The target is a CHAP domain-containing protein from Rhodospirillales.

Target sequence: MRNQAITKRCRWRLSVLALTALGAAGCGPTLEPPQVEPRYSGVFLDITGPNPSRPTFLYDGAQCVPYARLVSGIELYGDAYSWWDGAAGRYQRGPLPAPGAVLVLSQTDRLRSGHVAVVSQVLNSREILVSHANWIPGQVLENQAVFDASPNNDWTMPRFYNLEHQVYGSIYPAHGFIYNVAAQGSLPPLVSGLTP

Starting nanobody, numbered sequentially along the chain: QVQLQESGGGLVQPGGSLRLSCAASGFTSNFGIMSWVRQAPGEGREWVSDIVVLNGKTFYADSVKGRFTIARDNVKNTLYLLMDSLKSDDTAVYYCARYGNVLSRGRVSAIDHWGQGTQVTVSS

Structure prediction before any mutation:
Amino acid sequence: MRNQAITKRCRWRLSVLALTALGAAGCGPTLEPPQVEPRYSGVFLDITGPNPSRPTFLYDGAQCVPYARLVSGIELYGDAYSWWDGAAGRYQRGPLPAPGAVLVLSQTDRLRSGHVAVVSQVLNSREILVSHANWIPGQVLENQAVFDASPNNDWTMPRFYNLEHQVYGSIYPAHGFIYNVAAQGSLPPLVSGLTP
Amino acid sequence: QVQLQESGGGLVQPGGSLRLSCAASGFTSNFGIMSWVRQAPGEGREWVSDIVVLNGKTFYADSVKGRFTIARDNVKNTLYLLMDSLKSDDTAVYYCARYGNVLSRGRVSAIDHWGQGTQVTVSS
């Protein structure tokens, strides 16, 4: 069959063209899934971390901002999407995860207030665990896996692992990470639990 | 597996001081809130103090504010409770604990990991 011979050469070229092919003629060509479907290689739902992704407590009014503030010590307020700009001049920001840093998701139609999640562990350059509230409404979720699908590994295209369906979810655009490290200049010292 | 082991309890006179220690193992992240909880004879468990592991923020029950200090050594993974100005009402078994639900910190029901406890007795 011509399809077999063409498929063989076209599979080779279509595999290359499929990765870059005209089928991606839609907007946002960098939104295609990563070349490697993430198998969540560093997180098996319970990777020896003492707090695998689990609901810890469902209570009324659990929200991502109060949780992130409590856990990270980053004293920002307002809706989650505003944290990125609110950190400017107060906290260092960057494109790379670190334990205790806050991942800030952009405001979108699906995420009208944005979202913030605290990095609990960095597994490798493209996989982290986060702990956050209200990703599942009203719940605190610890050590949920997040995969960075961005072409340049700049954490602008995170995908969150859905435990119920056992797959990574769709991309939620993100600004990056806020660190609990004062920006250069005049940020007053935060009151630490280690100091009277 | 998170494991918590308390030490440093004992007999002390009123007005005296003690330092409790809790060796923690099995932590693989800088996440969580650690707690001290006490139980007096014949009573329920009473929350005493919390510390946020990552940022060091502390919280105290009104009954111990100004007398007790919670602290943590991140390098050793050791939690401390420095108890000053001890009263007979402080007599209890003291437990090192970790919250499952950090948004309900201050409530004993939010704790999902417990140590075995160390006895503190304040008596003349």

All structures and effects on binding described here are computed predictions that have not been tested by experiment.

The first design carries Phe31→Asn/Asn101→Leu and is predicted to bind more weakly than the starting nanobody, which remains the incumbent, the best design so far. Before the edits, Phe31 in CDR1 lies against target Tyr67, Val71, Ser120, Ser131 and Glu142, while Asn101 in CDR3 touches target Tyr59. The variant cannot be placed reliably on the target. A polar amide may be a poor partner for the tyrosine ring and valine, but either edit could be responsible.

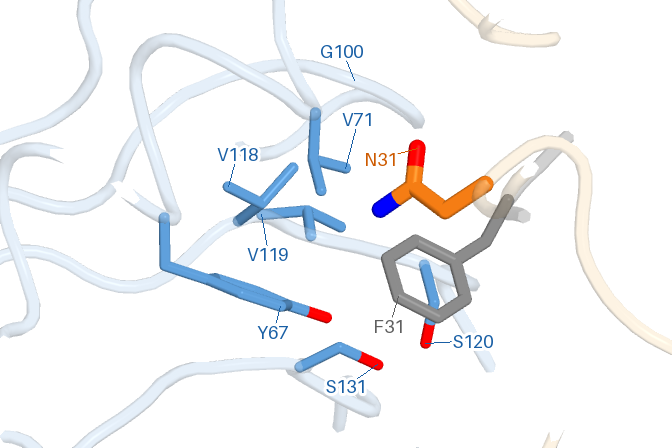
Phe31→Asn laid onto the earlier pose, with the old side chain gray, the new one orange and target residues, including Tyr67, Val71 and Ser120, blue. Dashes in these pictures mark polar contacts in a single prediction; the description keeps to bonds found in a majority of the models.

Asn55→Arg/Arg98→Leu gives a predicted loss. In CDR2, Asn55 hydrogen-bonds to the backbone of target Leu70 and Val71 and rests against Ser72 and Gly73, whereas Arg98 in CDR3 makes no consistent contact. No dependable pose emerges after the edits. Arginine may be too long to reproduce the amide's close backbone contacts, although the lost charge at binder position 98 could also matter.

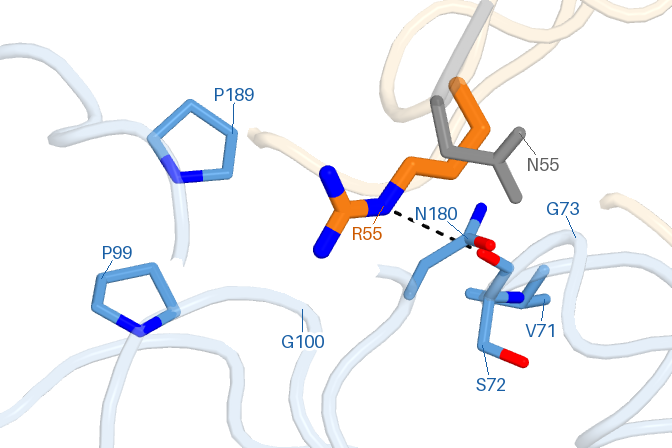
Asn55→Arg beside target Val71, Ser72 and Gly73.

With Phe31→Ile, the nanobody is predicted to bind more tightly, and this design becomes the incumbent. Isoleucine keeps the contacts with target Val71, Ser120 and Ser131 but gives up Tyr67 and Glu142. The binder shifts, and its Asn55 loses the hydrogen bond to target Leu70. A compact, branched hydrophobic side chain may fit this site more comfortably than a ring, even though it reaches less of the target.

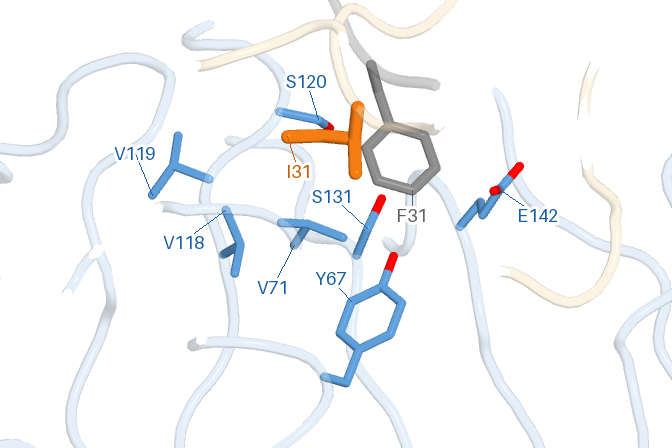
Phe31→Ile among target Tyr67, Val71, Ser120, Ser131 and Glu142.

Gly100→Thr makes a poorer predicted binder. This CDR3 glycine has no lasting contact with the target, and the threonine variant has no trustworthy pose, so contacts do not explain the result. Glycine allows backbone angles that a β-branched residue resists, and the loop may need that freedom.

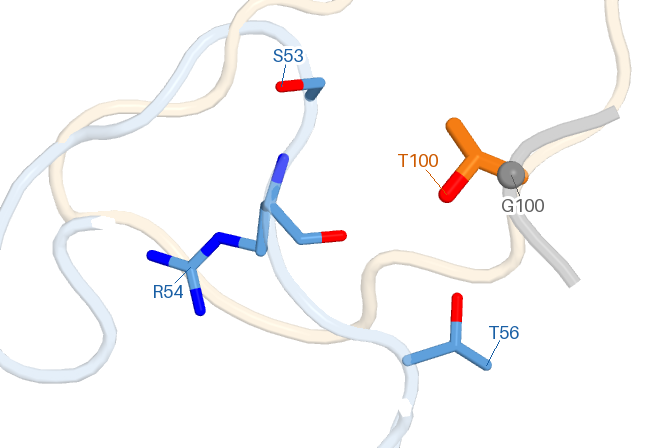
Gly100→Thr laid onto the earlier pose, near target Ser53, Arg54 and Thr56.

The CDR1 pair Asn30→Thr/Ile33→Leu brings a large predicted loss. In the incumbent, Asn30 only grazes target Ser120, and Ile33 sits against target Leu70. With both replaced, the binder's placement becomes uncertain. Leucine is about as hydrophobic as isoleucine but branches farther from the backbone, which could spoil the fit, while threonine could alter the loop's shape. The two effects cannot be separated here.

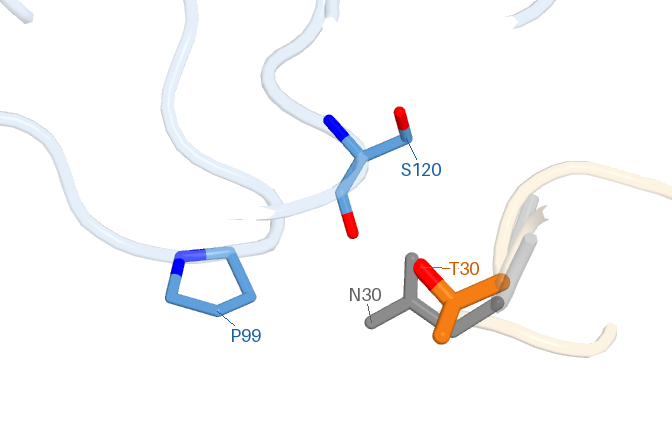
Asn30→Thr laid onto the earlier pose, with target Pro99 and Ser120.

Asn101→Ser is predicted to be very harmful. Although this CDR3 asparagine touches the target in the starting design, it has no regular partner there in the incumbent, and the serine variant finds no convincing pose. Contacts offer no explanation. One possibility is that the amide supports the loop in a way the shorter hydroxyl side chain cannot.

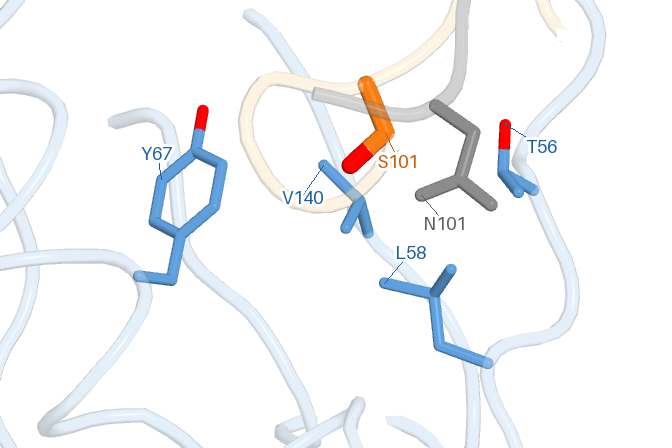
Asn101→Ser laid onto the earlier pose, near target Thr56, Leu58, Tyr67 and Val140.

Asn55→Tyr produces a large predicted gain and joins Ile31 in the incumbent. The CDR2 asparagine, in the preceding pose, hydrogen-bonds to the backbone of target Ser72. Tyrosine bonds instead to the backbone of target Leu70 and lies along Val71, Ser72 and Gly73. As the binder repositions, the backbone of its Thr28 also gains a hydrogen bond to target Asn143. Tyrosine plausibly suits this stretch because it offers both a broad packing surface and a polar group for the exposed main chain.

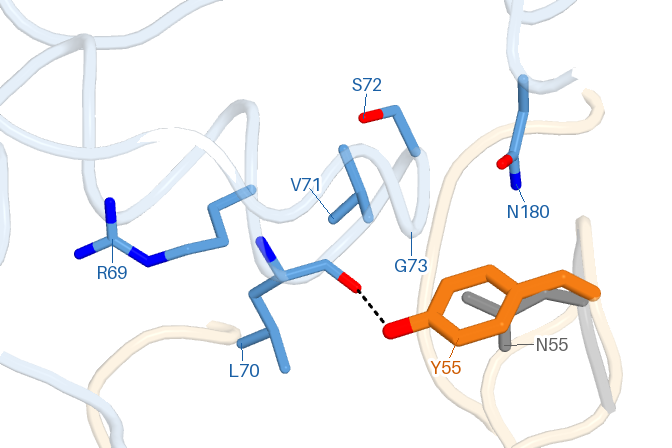
Asn55→Tyr beside target Leu70, Val71, Ser72 and Gly73, with the old binder laid onto the new pose.

Phe27→Val leaves predicted binding about the same, and the incumbent stays. Neither side chain at this CDR1 position engages the target consistently. The pose moves and the hydrogen bond from binder Thr28 to target Asn143 disappears, which suggests that this bond contributes little or that its loss is offset.

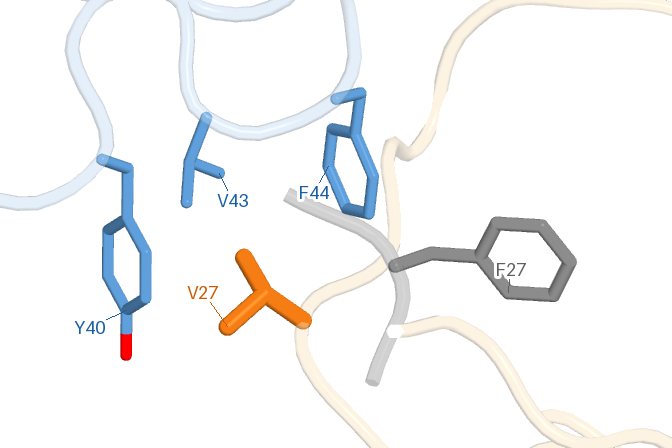
Phe27→Val near target Tyr40, Val43 and Phe44, with the old binder laid onto the new pose.

The Val52→Phe design is far inferior by the score. Val52 in CDR2 meets target Val71, one small hydrophobic side chain against another, and with phenylalanine there is no reliable pose. The likely difficulty is size, since a rigid ring in a space suited to valine could hold the surrounding surfaces apart.

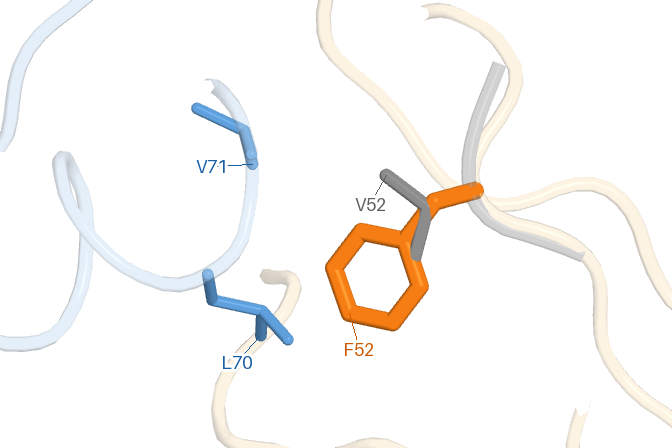
Val52→Phe laid onto the earlier pose, next to target Leu70 and Val71.

Leu103→Val is predicted to bind much more weakly. From CDR3, Leu103 reaches a largely nonpolar patch formed by target Ala62, Pro66 and Tyr67. The valine variant does not settle into a credible placement. Valine keeps the hydrophobic character but is shorter and branches closer to the backbone, so reach and shape probably matter here.

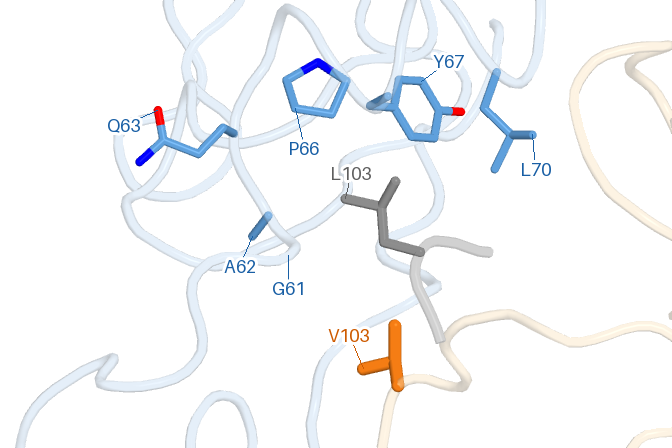
Leu103→Val laid onto the earlier pose, facing target Ala62, Pro66 and Tyr67.

Phe27→Val/Val102→Pro yields a better predicted binder, and both edits pass into the incumbent. In CDR3, position 102 keeps its contact with target Tyr67 and trades Leu70 for Val71. In the shifted pose, binder Val27 nestles against target Val43, Gln121, Leu129 and Asn143, where Phe27 had no stable contact, and binder Thr28 loses its bond to Asn143. Because the edit at 27 is neutral alone, proline may be helping by stiffening CDR3 in a useful shape. It is not tried alone, however, so the gain belongs to the pair.

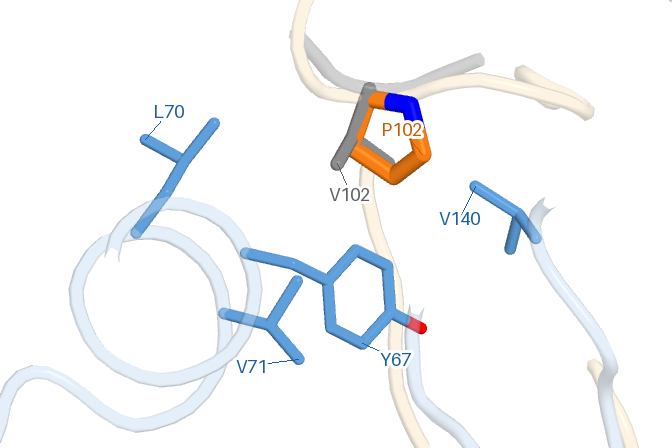
Val102→Pro near target Tyr67, Leu70 and Val71, with the old binder laid onto the new pose.

For Gly26→Ile/Pro102→Leu, the predicted loss is large. Position 26 in CDR1 has no persistent target contact before or after. Leu102 retains target Tyr67 but loses the proline's contact with Val71, and the binder moves so that its Tyr55 no longer leans on target Leu70. This fits a role for proline in shaping CDR3, though replacing a flexible glycine may carry its own cost.

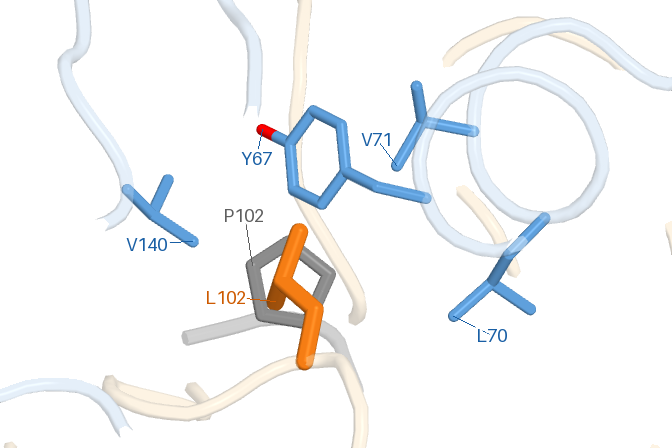
Pro102→Leu with target Tyr67, Leu70, Val71 and Val140.

Tyr55→Asn is predicted to be harmful. The tyrosine hydrogen-bonds to the backbone of target Leu70 and covers the stretch from Leu70 to Gly73. Asparagine, in an altered pose, merely brushes Gly73. It does not recover the backbone bonds it makes in earlier designs, a reminder that a residue's contacts depend on the rest of the binder.

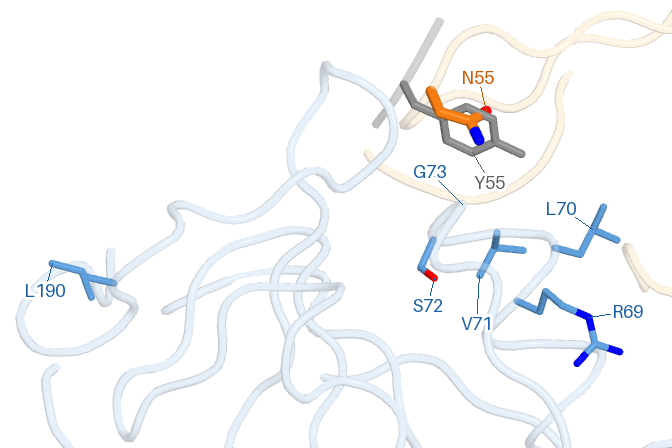
Tyr55→Asn alongside target Leu70, Val71, Ser72 and Gly73.

The design with Gly26→Ile/Tyr55→Gly is inferior to the incumbent by the score. The pose changes, Ile26 finds no regular partner, just as the glycine before it, and Gly55 keeps neither the tyrosine's hydrogen bond nor its packing along target Leu70 to Gly73. Removing that side chain is the more obvious explanation, but a contribution from binder position 26 cannot be excluded.

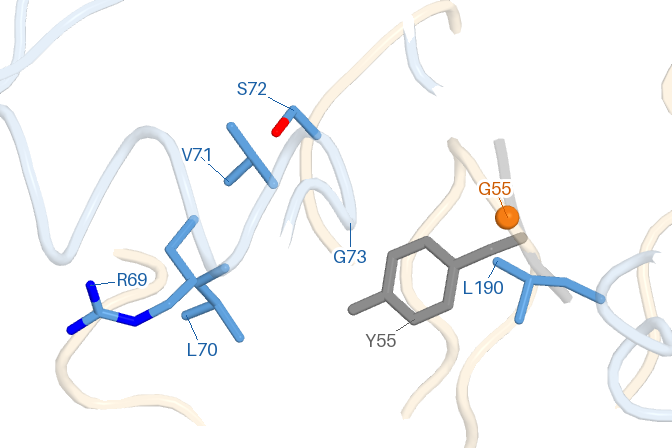
Tyr55→Gly beside the target stretch from Arg69 to Gly73.

Tyr55→Leu makes a much poorer predicted binder. Leucine still touches target Ser72 and Gly73, but the hydrogen bond and the contacts with Leu70 and Val71 are gone. The accompanying shift also separates binder Val52 from target Val71. Hydrophobic bulk alone seems insufficient at position 55, and the disturbance to a neighbouring contact may explain why leucine costs more than asparagine.

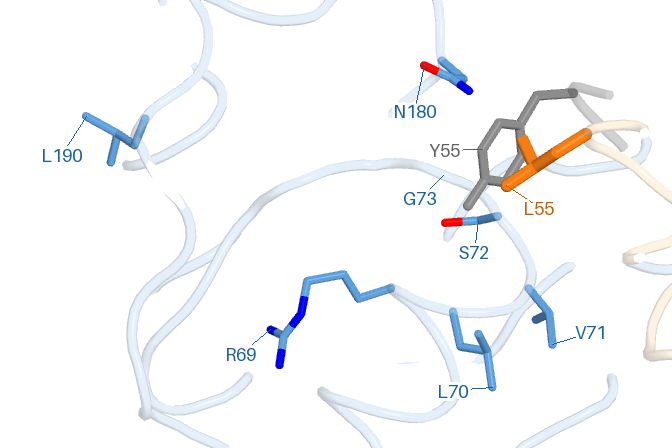
Tyr55→Leu with target Leu70, Val71, Ser72 and Gly73.

A large predicted loss follows from Leu103→Asn. In the incumbent, this CDR3 leucine is tucked against target Leu58, Pro66 and Tyr67, while the asparagine variant has no well-defined pose. Asparagine is roughly similar in shape but polar, and this patch probably offers little to replace the water its amide would shed. Together with the valine result, this suggests that the position needs both reach and hydrophobicity.

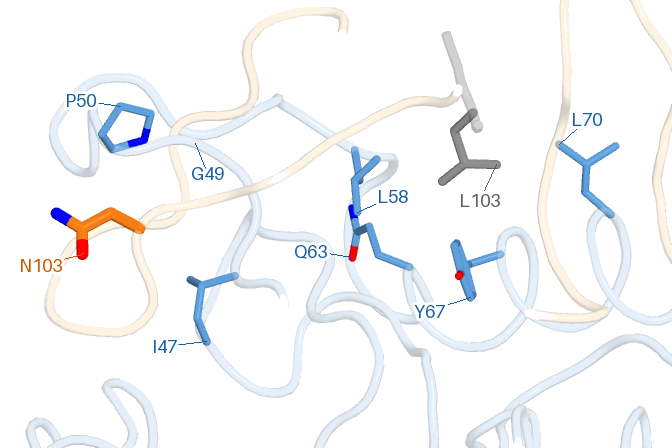
Leu103→Asn laid onto the earlier pose, near target Leu58, Gln63, Tyr67 and Leu70.

Val27→Ala is predicted to be harmless but no improvement, so the incumbent keeps valine. The binder shifts, and alanine maintains none of the valine's contacts with target Val43, Gln121, Leu129 and Asn143. That patch of CDR1 packing therefore appears to add little, however substantial it looks in the structure.

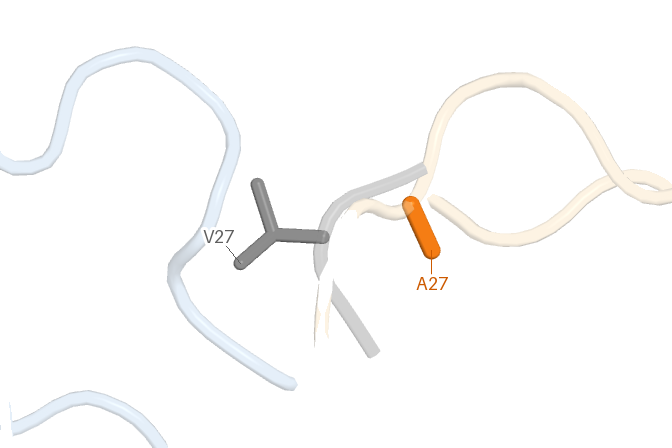
Val27→Ala with the old binder laid onto the new pose and no target residue close enough to draw.

With Asn30→Leu/Tyr55→Phe, the nanobody is predicted to bind far more weakly. Leu30 loses the asparagine's glancing contact with target Ser120 and Gln121. Phe55 keeps target Ser72 and Gly73, but neither bonds to Leu70 nor rests against Leu70 and Val71. In the changed pose, binder Leu54 parts from target Gly100, and binder Pro102 from target Val71. The missing tyrosine hydroxyl is a plausible cause, although the edit at position 30 may share the responsibility.

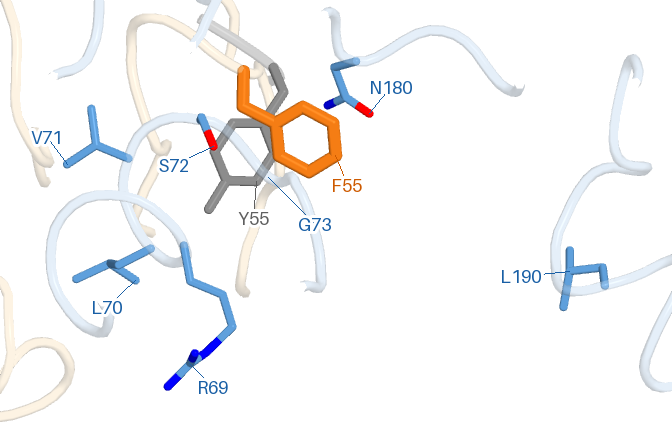
Tyr55→Phe next to target Leu70, Val71, Ser72 and Gly73.

The best design overall carries Phe27→Val/Phe31→Ile/Asn55→Tyr/Val102→Pro. It is predicted to bind far more tightly than the starting nanobody, and its interface is modelled with confidence.

Final sequence: QVQLQESGGGLVQPGGSLRLSCAASGVTSNIGIMSWVRQAPGEGREWVSDIVVLYGKTFYADSVKGRFTIARDNVKNTLYLLMDSLKSDDTAVYYCARYGNPLSRGRVSAIDHWGQGTQVTVSS

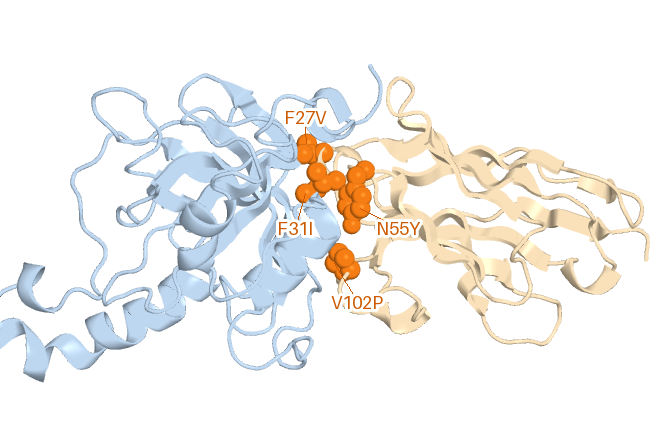
The whole final complex, with the target pale blue, the binder pale orange and the side chains that differ from the start as orange spheres.

The predictions favor a binder that fits closely around the target's Pro66, Tyr67, Leu70 and Val71, a largely hydrophobic helical surface. In CDR2, they favor tyrosine at 55, which combines packing along the end of the helix with a hydrogen bond to the backbone of target Leu70, and a small valine at 52 against target Val71. In CDR1, a compact isoleucine at 31 suits target Val71 and Ser120, while binder Ile33 covers target Leu70. In CDR3, position 103 appears to need leucine's length and nonpolar character to meet target Leu58, Pro66 and Tyr67, and proline is favored at 102, with the caveat that it arrives in a pair. Binder Leu54 against target Val71 and Gly100, and a salt bridge from binder Arg98 to target Glu142, add to the modelled interface, though neither is tested alone.

Binder position 27 is tolerant. Elsewhere on the binder, the predictions argue against a bulky ring at 52, a shorter or polar residue at 103, and giving up the tyrosine at 55. They also favor keeping Gly100 and Asn101, where the substitutions tried are costly even though neither residue has a firm hold on the target at the time.